# Minibinder design against a universal stress family protein

The target is a universal stress family protein from Pseudomonadota.

Target sequence: MRILLAVDGSEHGVRAVAEVLRLSANFTSVPEIHLLFVHAAVPSGLLQHHVSREALNDYYREEGEDATRIALETLRNAKVEPILHLHVGPPAETIARYAEQHDCEMIVMGRRGHGALASFALGSIASGVLHHSKRPVLLVR

Starting binder: MFSDEDVPKDIREEMERAAKYMRWLFRKAAEAGDEEMLERLSLAKIIGDDGSFILSGVKDGDNVRLFLRYAGKLYVLLPPIN

A model of the two together, with the target as the first chain:
């Protein structure tokens, strides 16, 4: 079983990891975990005349490493080694496309960013994934 | 902090991403003591998709002062309380 775990570095992403681990303990076989972070593109207009493309790539890498650090640590502490993917693109569409391209049986992601009050609102990325995905989506509170 | 209702949500989100990257660039240059890069960054502009906005910045002490031009208006963005 392949599970796509999409995270954004927020507390909701951490809860999504915990839920995947809880569900995995009940499976008859160990699922293959794909850990995905998608960064929306930064406009690169005239800035390219003053700053190298390498700087933008370094920025995306640093953002992706920061966004996945806790998720990776949590998974590894539970002896789960994920397949890590860092992408740049429209987040909801990219998450949905990744699940299709890699034949992930379900998508697990946070519902929204923080606190009990925020948990009543569906985040724009989660809403977009529900719109684009043909795969089951588990939204973690 | 682009909570102005005159700016569409998608454009506001793009502005915020550009601002975060611009601040990151100034921070990295300052941490490296790269005065030449700081000068270049002060001349640089980020132009939004379809030319919707122009973002520029200057180092102001330990902070970065960002200037945003959108729909003929100029905004000054303050650090972390925008």
């Amino acid at each position: 079983m392949r599970i796509l775990l999409a995270v954004d570095g927020s507390e909701h992403g951490v809860r999504a990891v915990a839920e995947v681990l809880r569900l995995s303990a009940n499976f008859t076989s160990v699922p293959e975990i794909h850990l995905l972070f998608v960064h929306a593109a930064v406009p690169s207009g005239l800035l390219q005349h003053h700053v190298s493309r390498e700087a933008l790539n370094d920025y995306y890498r640093e953002e992706g490493e920061d966004a996945t650090r806790i998720a990776l640590e949590t998974l590894r502490n539970a002896k789960v080694e994920p397949i890590l993917h860092l992408h740049v693109g429209p987040p909801a569409e990219t998450i949905a496309r990744y699940a299709e391209q890699h034949d992930c049986e379900m998508i697990v992601m946070g519902r929204r960013g923080h606190g009990a009050l925020a948990s009543f609102a569906l985040g724009s990325i989660a809403s977009g994934v529900l719109h684009h995905s043909k795969r089951p989506v588990l939204l973690v509170r | 902090m682009f909570s102005d209702e005159d700016v569409p949500k998608d454009i506001r989100e793009e502005m915020e991403r550009a601002a975060k990257y611009m601040r990151w660039l100034f921070r990295k240059a300052a941490e490296a003591g790269d005065e030449e890069m700081l000068e270049r960054l002060s001349l640089a502009k980020i132009i939004g998709d379809d030319g919707s906005f122009i973002l520029s910045g200057v180092k102001d002490g330990d902070n970065v002062r960002l200037f945003l031009r959108y729909a003929g208006k100029l905004y000054v963005l303050l650090p972390p309380i925008n």

All structures and binding effects described here are computed predictions, not measurements.

## The first helix and nearby positions

Round 1 makes Lys20Thr, Leu25Met and Leu41Glu in the starting binder. Lys20 forms a salt bridge with target Glu63, Leu25 rests against target Leu47 and Val51, and Leu41 grazes Val51. The variant comes out far behind in the prediction. No reliable complex emerges, so the cause is unclear.

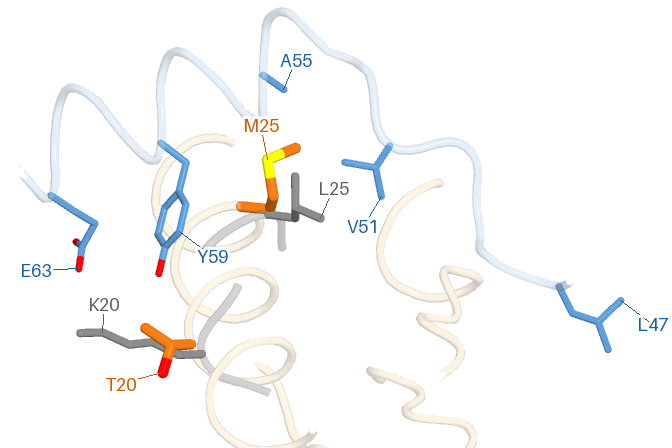
Leu25Met and Lys20Thr near target Leu47, Val51 and Glu63, with old side chains gray, new ones orange and target residues blue. These views use one predicted model apiece and draw its polar contacts as dashes; the text goes by what most predictions agree on, which may be fewer bonds.

Round 2 pairs Lys20Arg, at the Glu63 salt bridge, with Trp24Phe. Trp24 lies against target Asp58, Tyr59 and Glu62 and hydrogen-bonds to Glu62. The modelled interaction gets much weaker. Arginine keeps the bridge and phenylalanine the packing, but the Glu62 hydrogen bond disappears, as does one from binder Tyr21 to the target's Leu56 backbone. These polar losses may explain the drop.

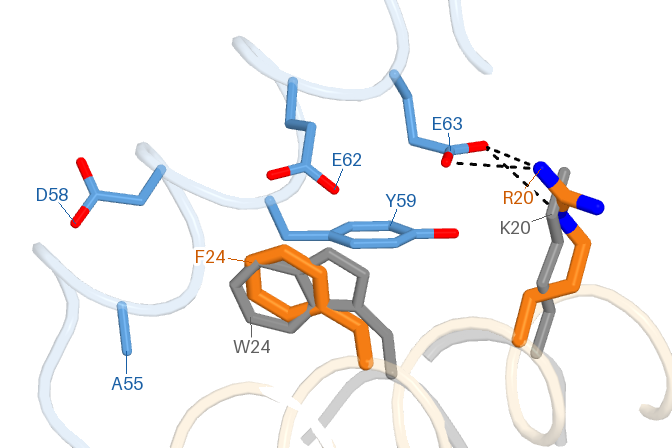
Trp24Phe and Lys20Arg beside target Asp58, Tyr59, Glu62 and Glu63.

Round 3 tries Arg17Gln and Leu25Phe. Arg17 contacts target Ala40 and hydrogen-bonds to the Ala41 backbone, while Leu25 covers target Leu47 and Val51. The pair is computed to be strongly unfavorable. With no dependable placement of the binder, either change could be responsible.

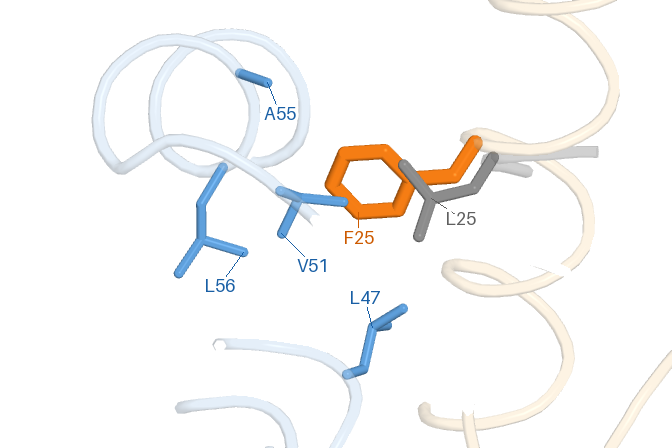
Leu25Phe among target Leu47, Val51, Ala55 and Leu56.

Round 4 combines Leu25Val, on the same hydrophobic patch, with Ile47Gly and Phe53Ile. Binder Ile47 leans on target Leu46, and Phe53 brushes target Pro43. This design falls behind in the prediction. Val25 retains only Val51, and the other new residues make no lasting contact. Binder Ile46 picks up target Leu46, but it and binder Tyr21 and Lys45 all lose target Leu47, suggesting that the fit around that leucine has loosened.

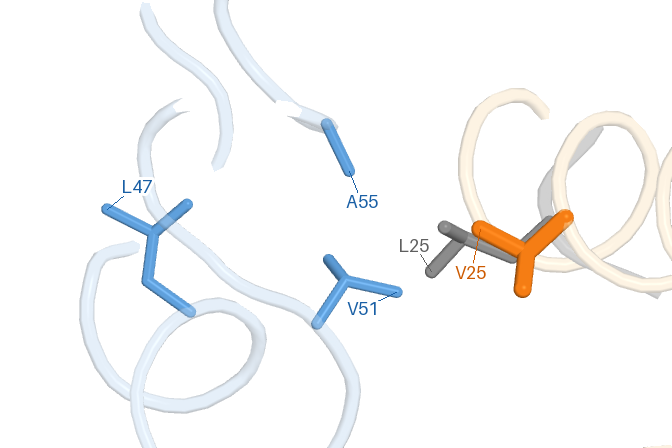
Leu25Val facing target Leu47, Val51 and Ala55.

Round 5 introduces Glu14Asn, Lys20Arg and Leu25Ala, where the old residues meet target Pro43, Glu63 and the Leu47/Val51 patch, respectively. The modelled interaction weakens sharply, and no trustworthy arrangement is found. Alanine may leave the patch uncovered, though its effect is not isolated.

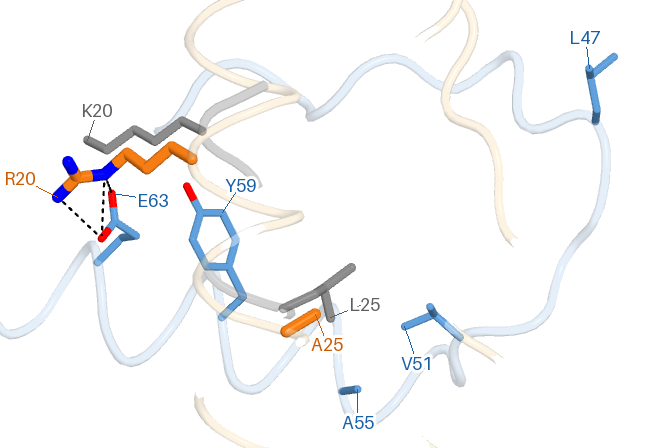
Lys20Arg and Leu25Ala near target Glu63, Leu47 and Val51.

## The loop and the middle of the first helix

Round 6 makes Ile47Gln and Asp49Ser in the binder's loop, where Ile47 contacts target Leu46 and Asp49 skims target Pro43. The variant comes out ahead in the prediction and becomes the current lead, carrying both changes forward. Gln47 still lies against Leu46 and Ser49 still skims Pro43, so the contacts do not explain the gain. Removing a charge beside a nonpolar surface might help.

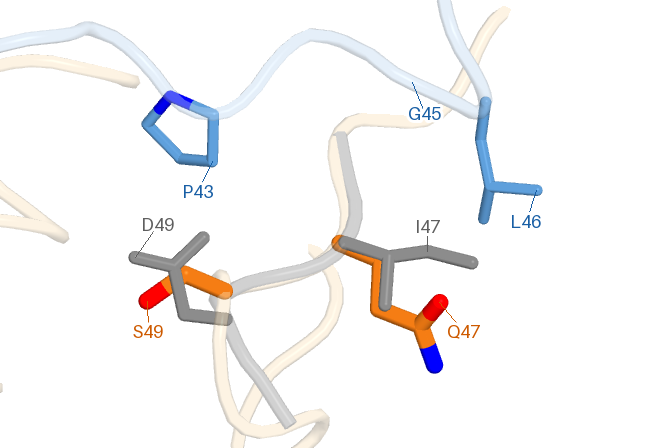
Ile47Gln and Asp49Ser beside target Pro43, Gly45 and Leu46.

Round 7 applies Lys20Ser, Tyr21Ser and Met37Gln to the current lead. Lys20 pairs with target Glu63, and Met37 grazes target His50. Tyr21 nestles among target Val42, Leu47, Leu56 and Tyr59, bonding to the Leu56 backbone. The set is computed to be highly unfavorable and gives no reliable complex. Emptying the tyrosine's pocket is a plausible cause.

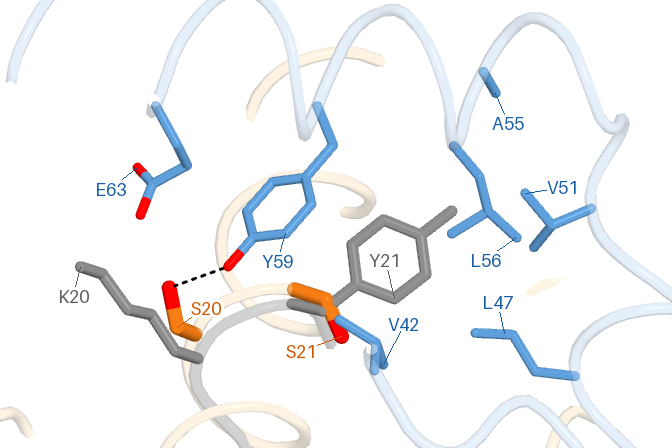
Tyr21Ser and Lys20Ser with target Val42, Leu47, Leu56, Tyr59 and Glu63.

Round 8 tests Tyr21Phe in that pocket together with Ala44Leu, whose alanine sits against target His50. The modelled interaction gets far weaker. Phe21 keeps the ring contacts but has no hydroxyl for the Leu56 hydrogen bond, and Leu44 reaches target Leu47 as well as His50. The missing bond, the added bulk or both could matter.

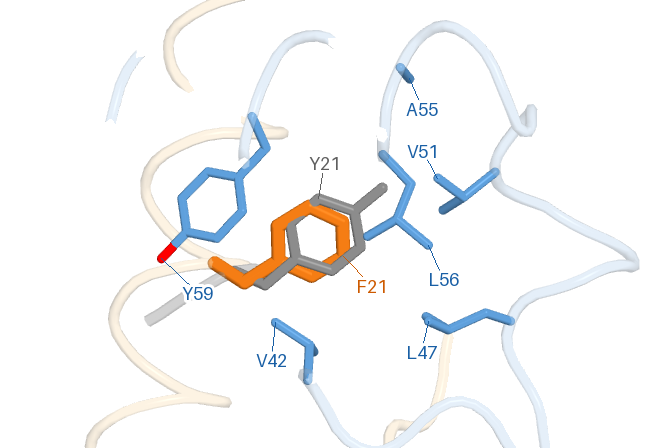
Tyr21Phe among target Val42, Leu47, Leu56 and Tyr59.

Round 9 brings Lys20Glu, Lys28His and Ser49Ile. The lysines form salt bridges with target Glu63 and Glu62, respectively, and Ser49 lightly touches target Pro43. The result trails the current lead by a wide margin in the prediction. Glu20 puts negative charge beside Glu63, His28 hardly reaches Glu62, and binder Arg27 also loses its Glu62 bridge. Ile49 remains peripheral, so poor charge matching is the likely reason.

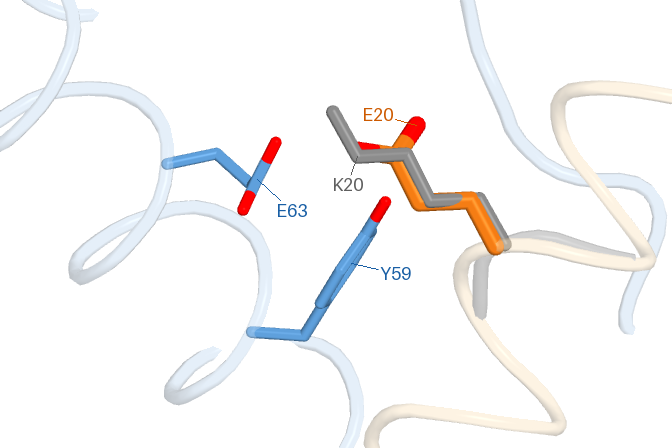
Lys20Glu near target Tyr59 and Glu63.

## Around target His50 and Tyr59

Round 10 couples Ala44Leu, against target His50, with Gly48Asp, at the fringe of target Pro43. The combination is computed to be very unfavorable. Leu44 again extends to target Leu47, Asp48 stays marginal, and binder Phe53 settles onto Pro43. Since round 8 shares Ala44Leu, crowding at 44 is a reasonable suspect, although losing a flexible glycine could also strain the loop.

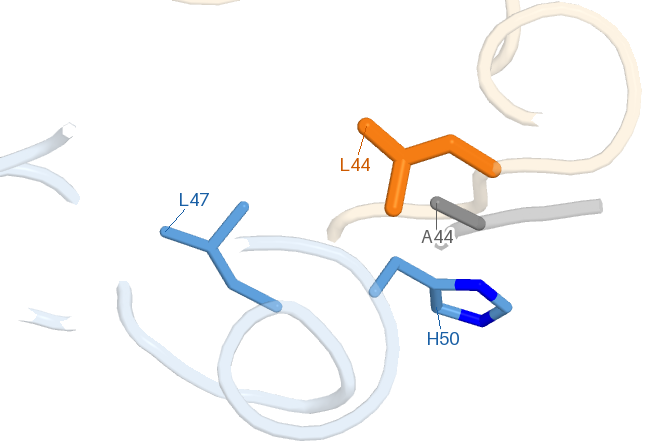
Ala44Leu against target Leu47 and His50.

Round 11 makes Leu43Ala and Ala44Ser. Binder Leu43 only brushes target His50, while Ala44 rests on it. The modelled interaction is essentially unchanged, and neither change is kept. Both new residues preserve those contacts, and binder Lys45 now lies against target Leu46. Serine is probably small enough to fit where alanine does.

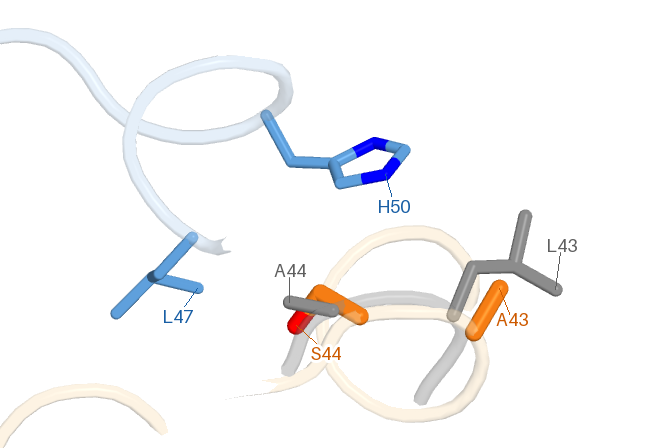
Ala44Ser and Leu43Ala near target Leu47 and His50.

Round 12 tries Lys20His, at the salt bridge to target Glu63, and Leu43Thr, at the edge of target His50. The variant comes out level in the prediction, so the current lead stays. Thr43 remains marginal, while His20 packs against target Tyr59 and hydrogen-bonds to it. This new contact may compensate for the lost bridge.

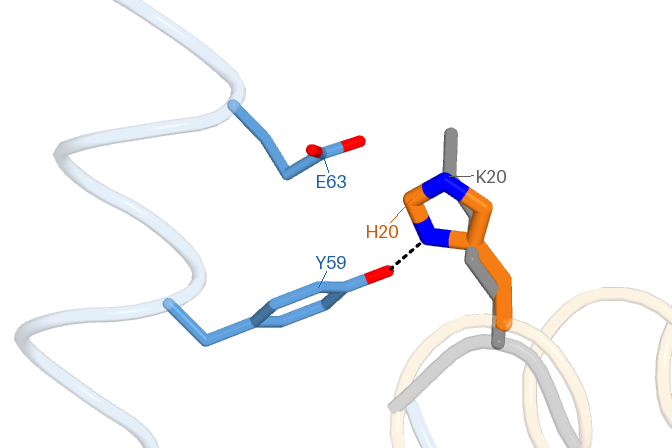
Lys20His beside target Tyr59 and Glu63.

Round 13 pairs Ala44Pro with Lys45Arg. Ala44 meets target His50, and in the current lead Lys45 only grazes target Leu46 and Leu47. The modelled interaction gets weaker. Pro44 contacts both His50 and Leu47, and Arg45 makes a backbone-to-backbone hydrogen bond with Leu47. Like leucine, proline may crowd this spot, and it also restricts the backbone.

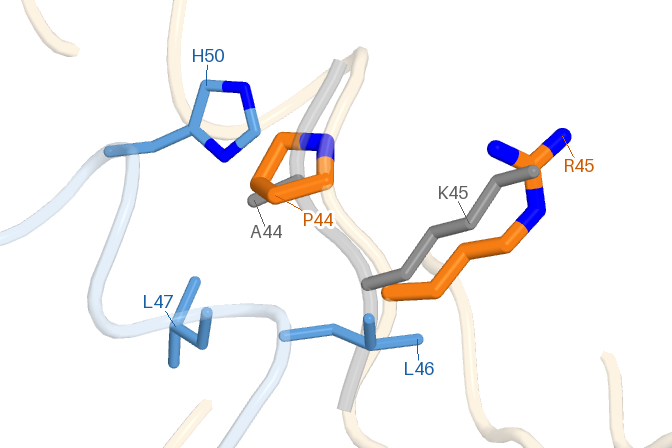
Ala44Pro and Lys45Arg with target Leu46, Leu47 and His50.

## The Tyr21 pocket and the interface rim

Round 14 combines Arg17Lys, Tyr21Leu and Ala44Pro. Arg17 contacts target Ala40 and the Ala41 backbone, Tyr21 fills the pocket by target Leu56, and Ala44 touches target His50. The design lands far behind in the prediction. It has no credible bound position, and the three effects cannot be separated.

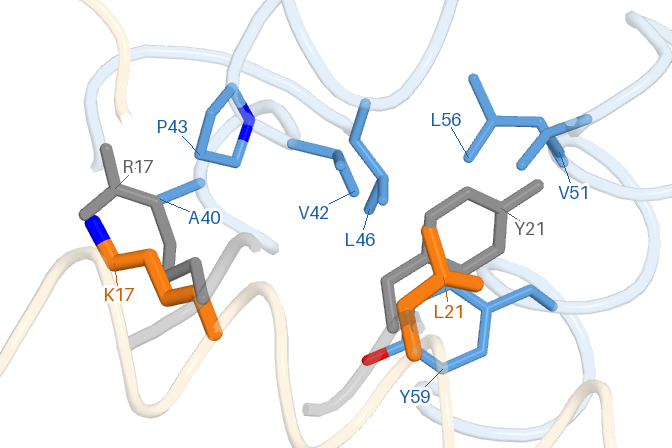
Tyr21Leu and Arg17Lys near target Ala40, Val42, Leu56 and Tyr59.

Round 15 makes Tyr21Val, in the same pocket, and Gln47Leu, where glutamine lies on target Leu46. These changes are computed to be strongly unfavorable. Val21 keeps target Val42 and Tyr59 but loses Leu47, Leu56 and the hydrogen bond, while the binder's new leucine only skims target Pro43 and Leu46. Valine is probably too short for the pocket.

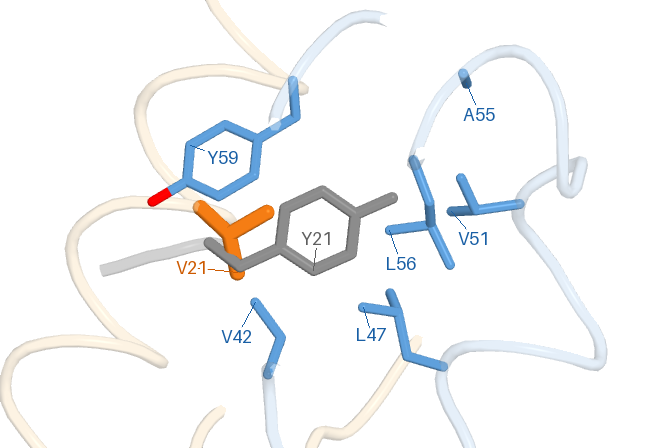
Tyr21Val facing target Val42, Leu47, Leu56 and Tyr59.

Round 16 introduces Lys9Arg and Glu14Arg. Lys9 just reaches target Ser124, and Glu14 rests on target Pro43. In the prediction, the variant comes out behind. Arg9 has no persistent contact and Arg14 only brushes Pro43, though binder Phe53 moves against it. Poorer packing at 14 or the added positive charge may contribute.

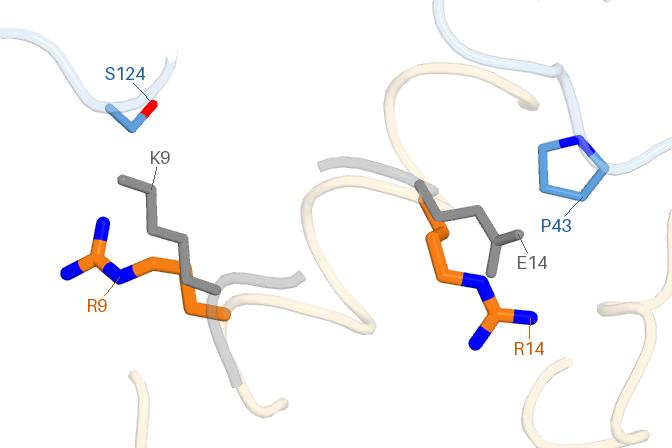
Glu14Arg and Lys9Arg near target Pro43 and Ser124.

Round 17 makes Ser3Lys, Leu43Lys and Pro79Glu. Binder Ser3 and Pro79 have no stable target contact, and Leu43 grazes target His50. The modelled interaction gets stronger, and this design becomes the current lead with all three changes. The new residues engage the target no more than the old ones, so the contacts offer no explanation and no single change earns the credit.

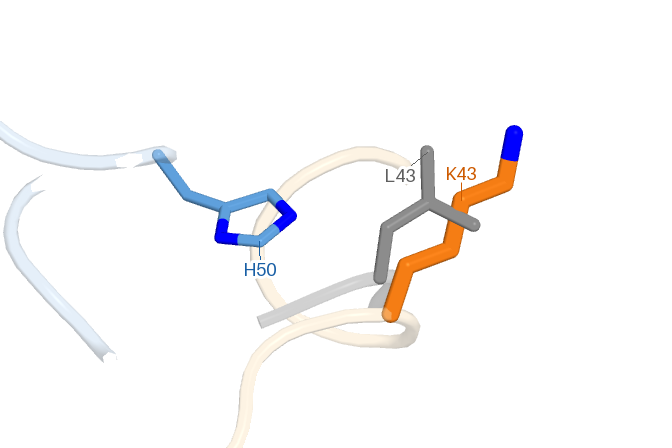
Leu43Lys beside target His50.

Round 18 tests Arg27Lys, Leu41Phe and Lys45Arg. Arg27 bridges to target Glu62, Leu41 brushes target Val51, and Lys45 skims target Leu46 and Leu47. The set is computed to be roughly neutral and is not kept. Lys27 loses the bridge and Arg45 stays marginal. Phe41 packs against Val51 and binder Lys43 against target His50, while binder Leu25 loses Leu47 and Ala44 loses His50. Gains and losses may cancel.

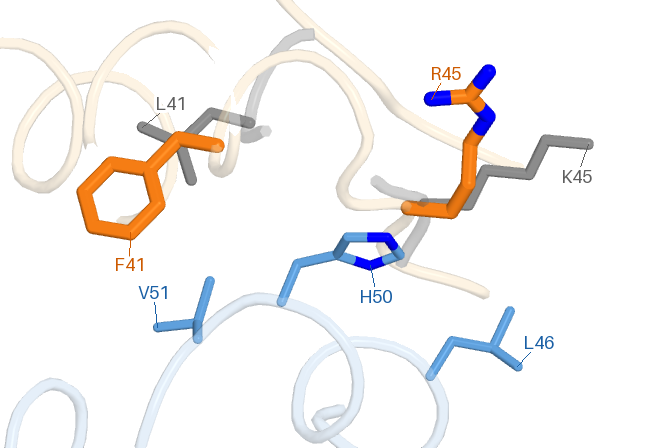
Lys45Arg and Leu41Phe near target Leu46, His50 and Val51.

## What the predictions favor

The best design overall comes from round 17 and carries Ser3Lys, Leu43Lys, Ile47Gln, Asp49Ser and Pro79Glu. It comes out ahead of the starting binder in the prediction, with a confidently modelled interface.

Final binder: MFKDEDVPKDIREEMERAAKYMRWLFRKAAEAGDEEMLERLSKAKIQGSDGSFILSGVKDGDNVRLFLRYAGKLYVLLEPIN

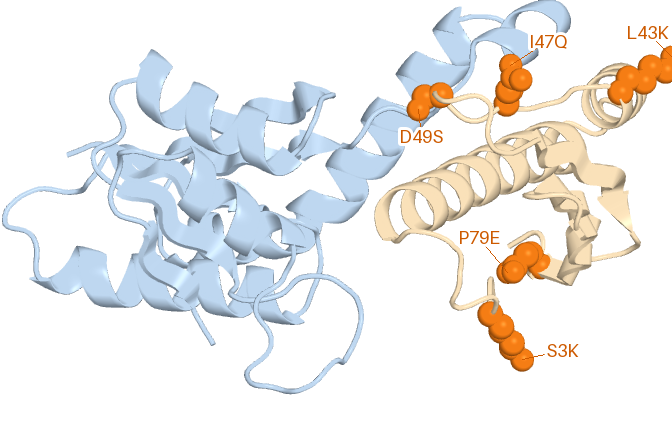
The final complex, with the target pale blue, the binder pale orange and side chains that differ from the start as orange spheres.

The predictions favor keeping the core of the binder's first helix. Tyr21 supplies a ring for the target's Val42, Leu47, Leu56 and Tyr59 pocket and a hydroxyl for its backbone. Trp24 combines broad packing with a hydrogen bond to target Glu62, Leu25 covers target Leu47 and Val51, and Arg17 reaches the target's Ala41 backbone. Every variant replacing one of these comes out behind, though always with other changes present.

The target's Glu62 and Glu63 suit positive partners at binder positions 20, 27 and 28. There is some latitude, since designs with His20 or Lys27 hold level despite losing a bridge.

Around target Pro43, Leu46, Leu47 and His50, the favored binder has Glu14, hydrophobic Ile46, polar Gln47 and Ser49, and a small alanine or serine at 44. Binder Arg40 hydrogen-bonds to the His50 backbone, and position 43 tolerates varied side chains. The predictions argue against acid at 20, leucine or proline at 44, and removing the hydrogen-bonding groups of the aromatic residues at 21 and 24.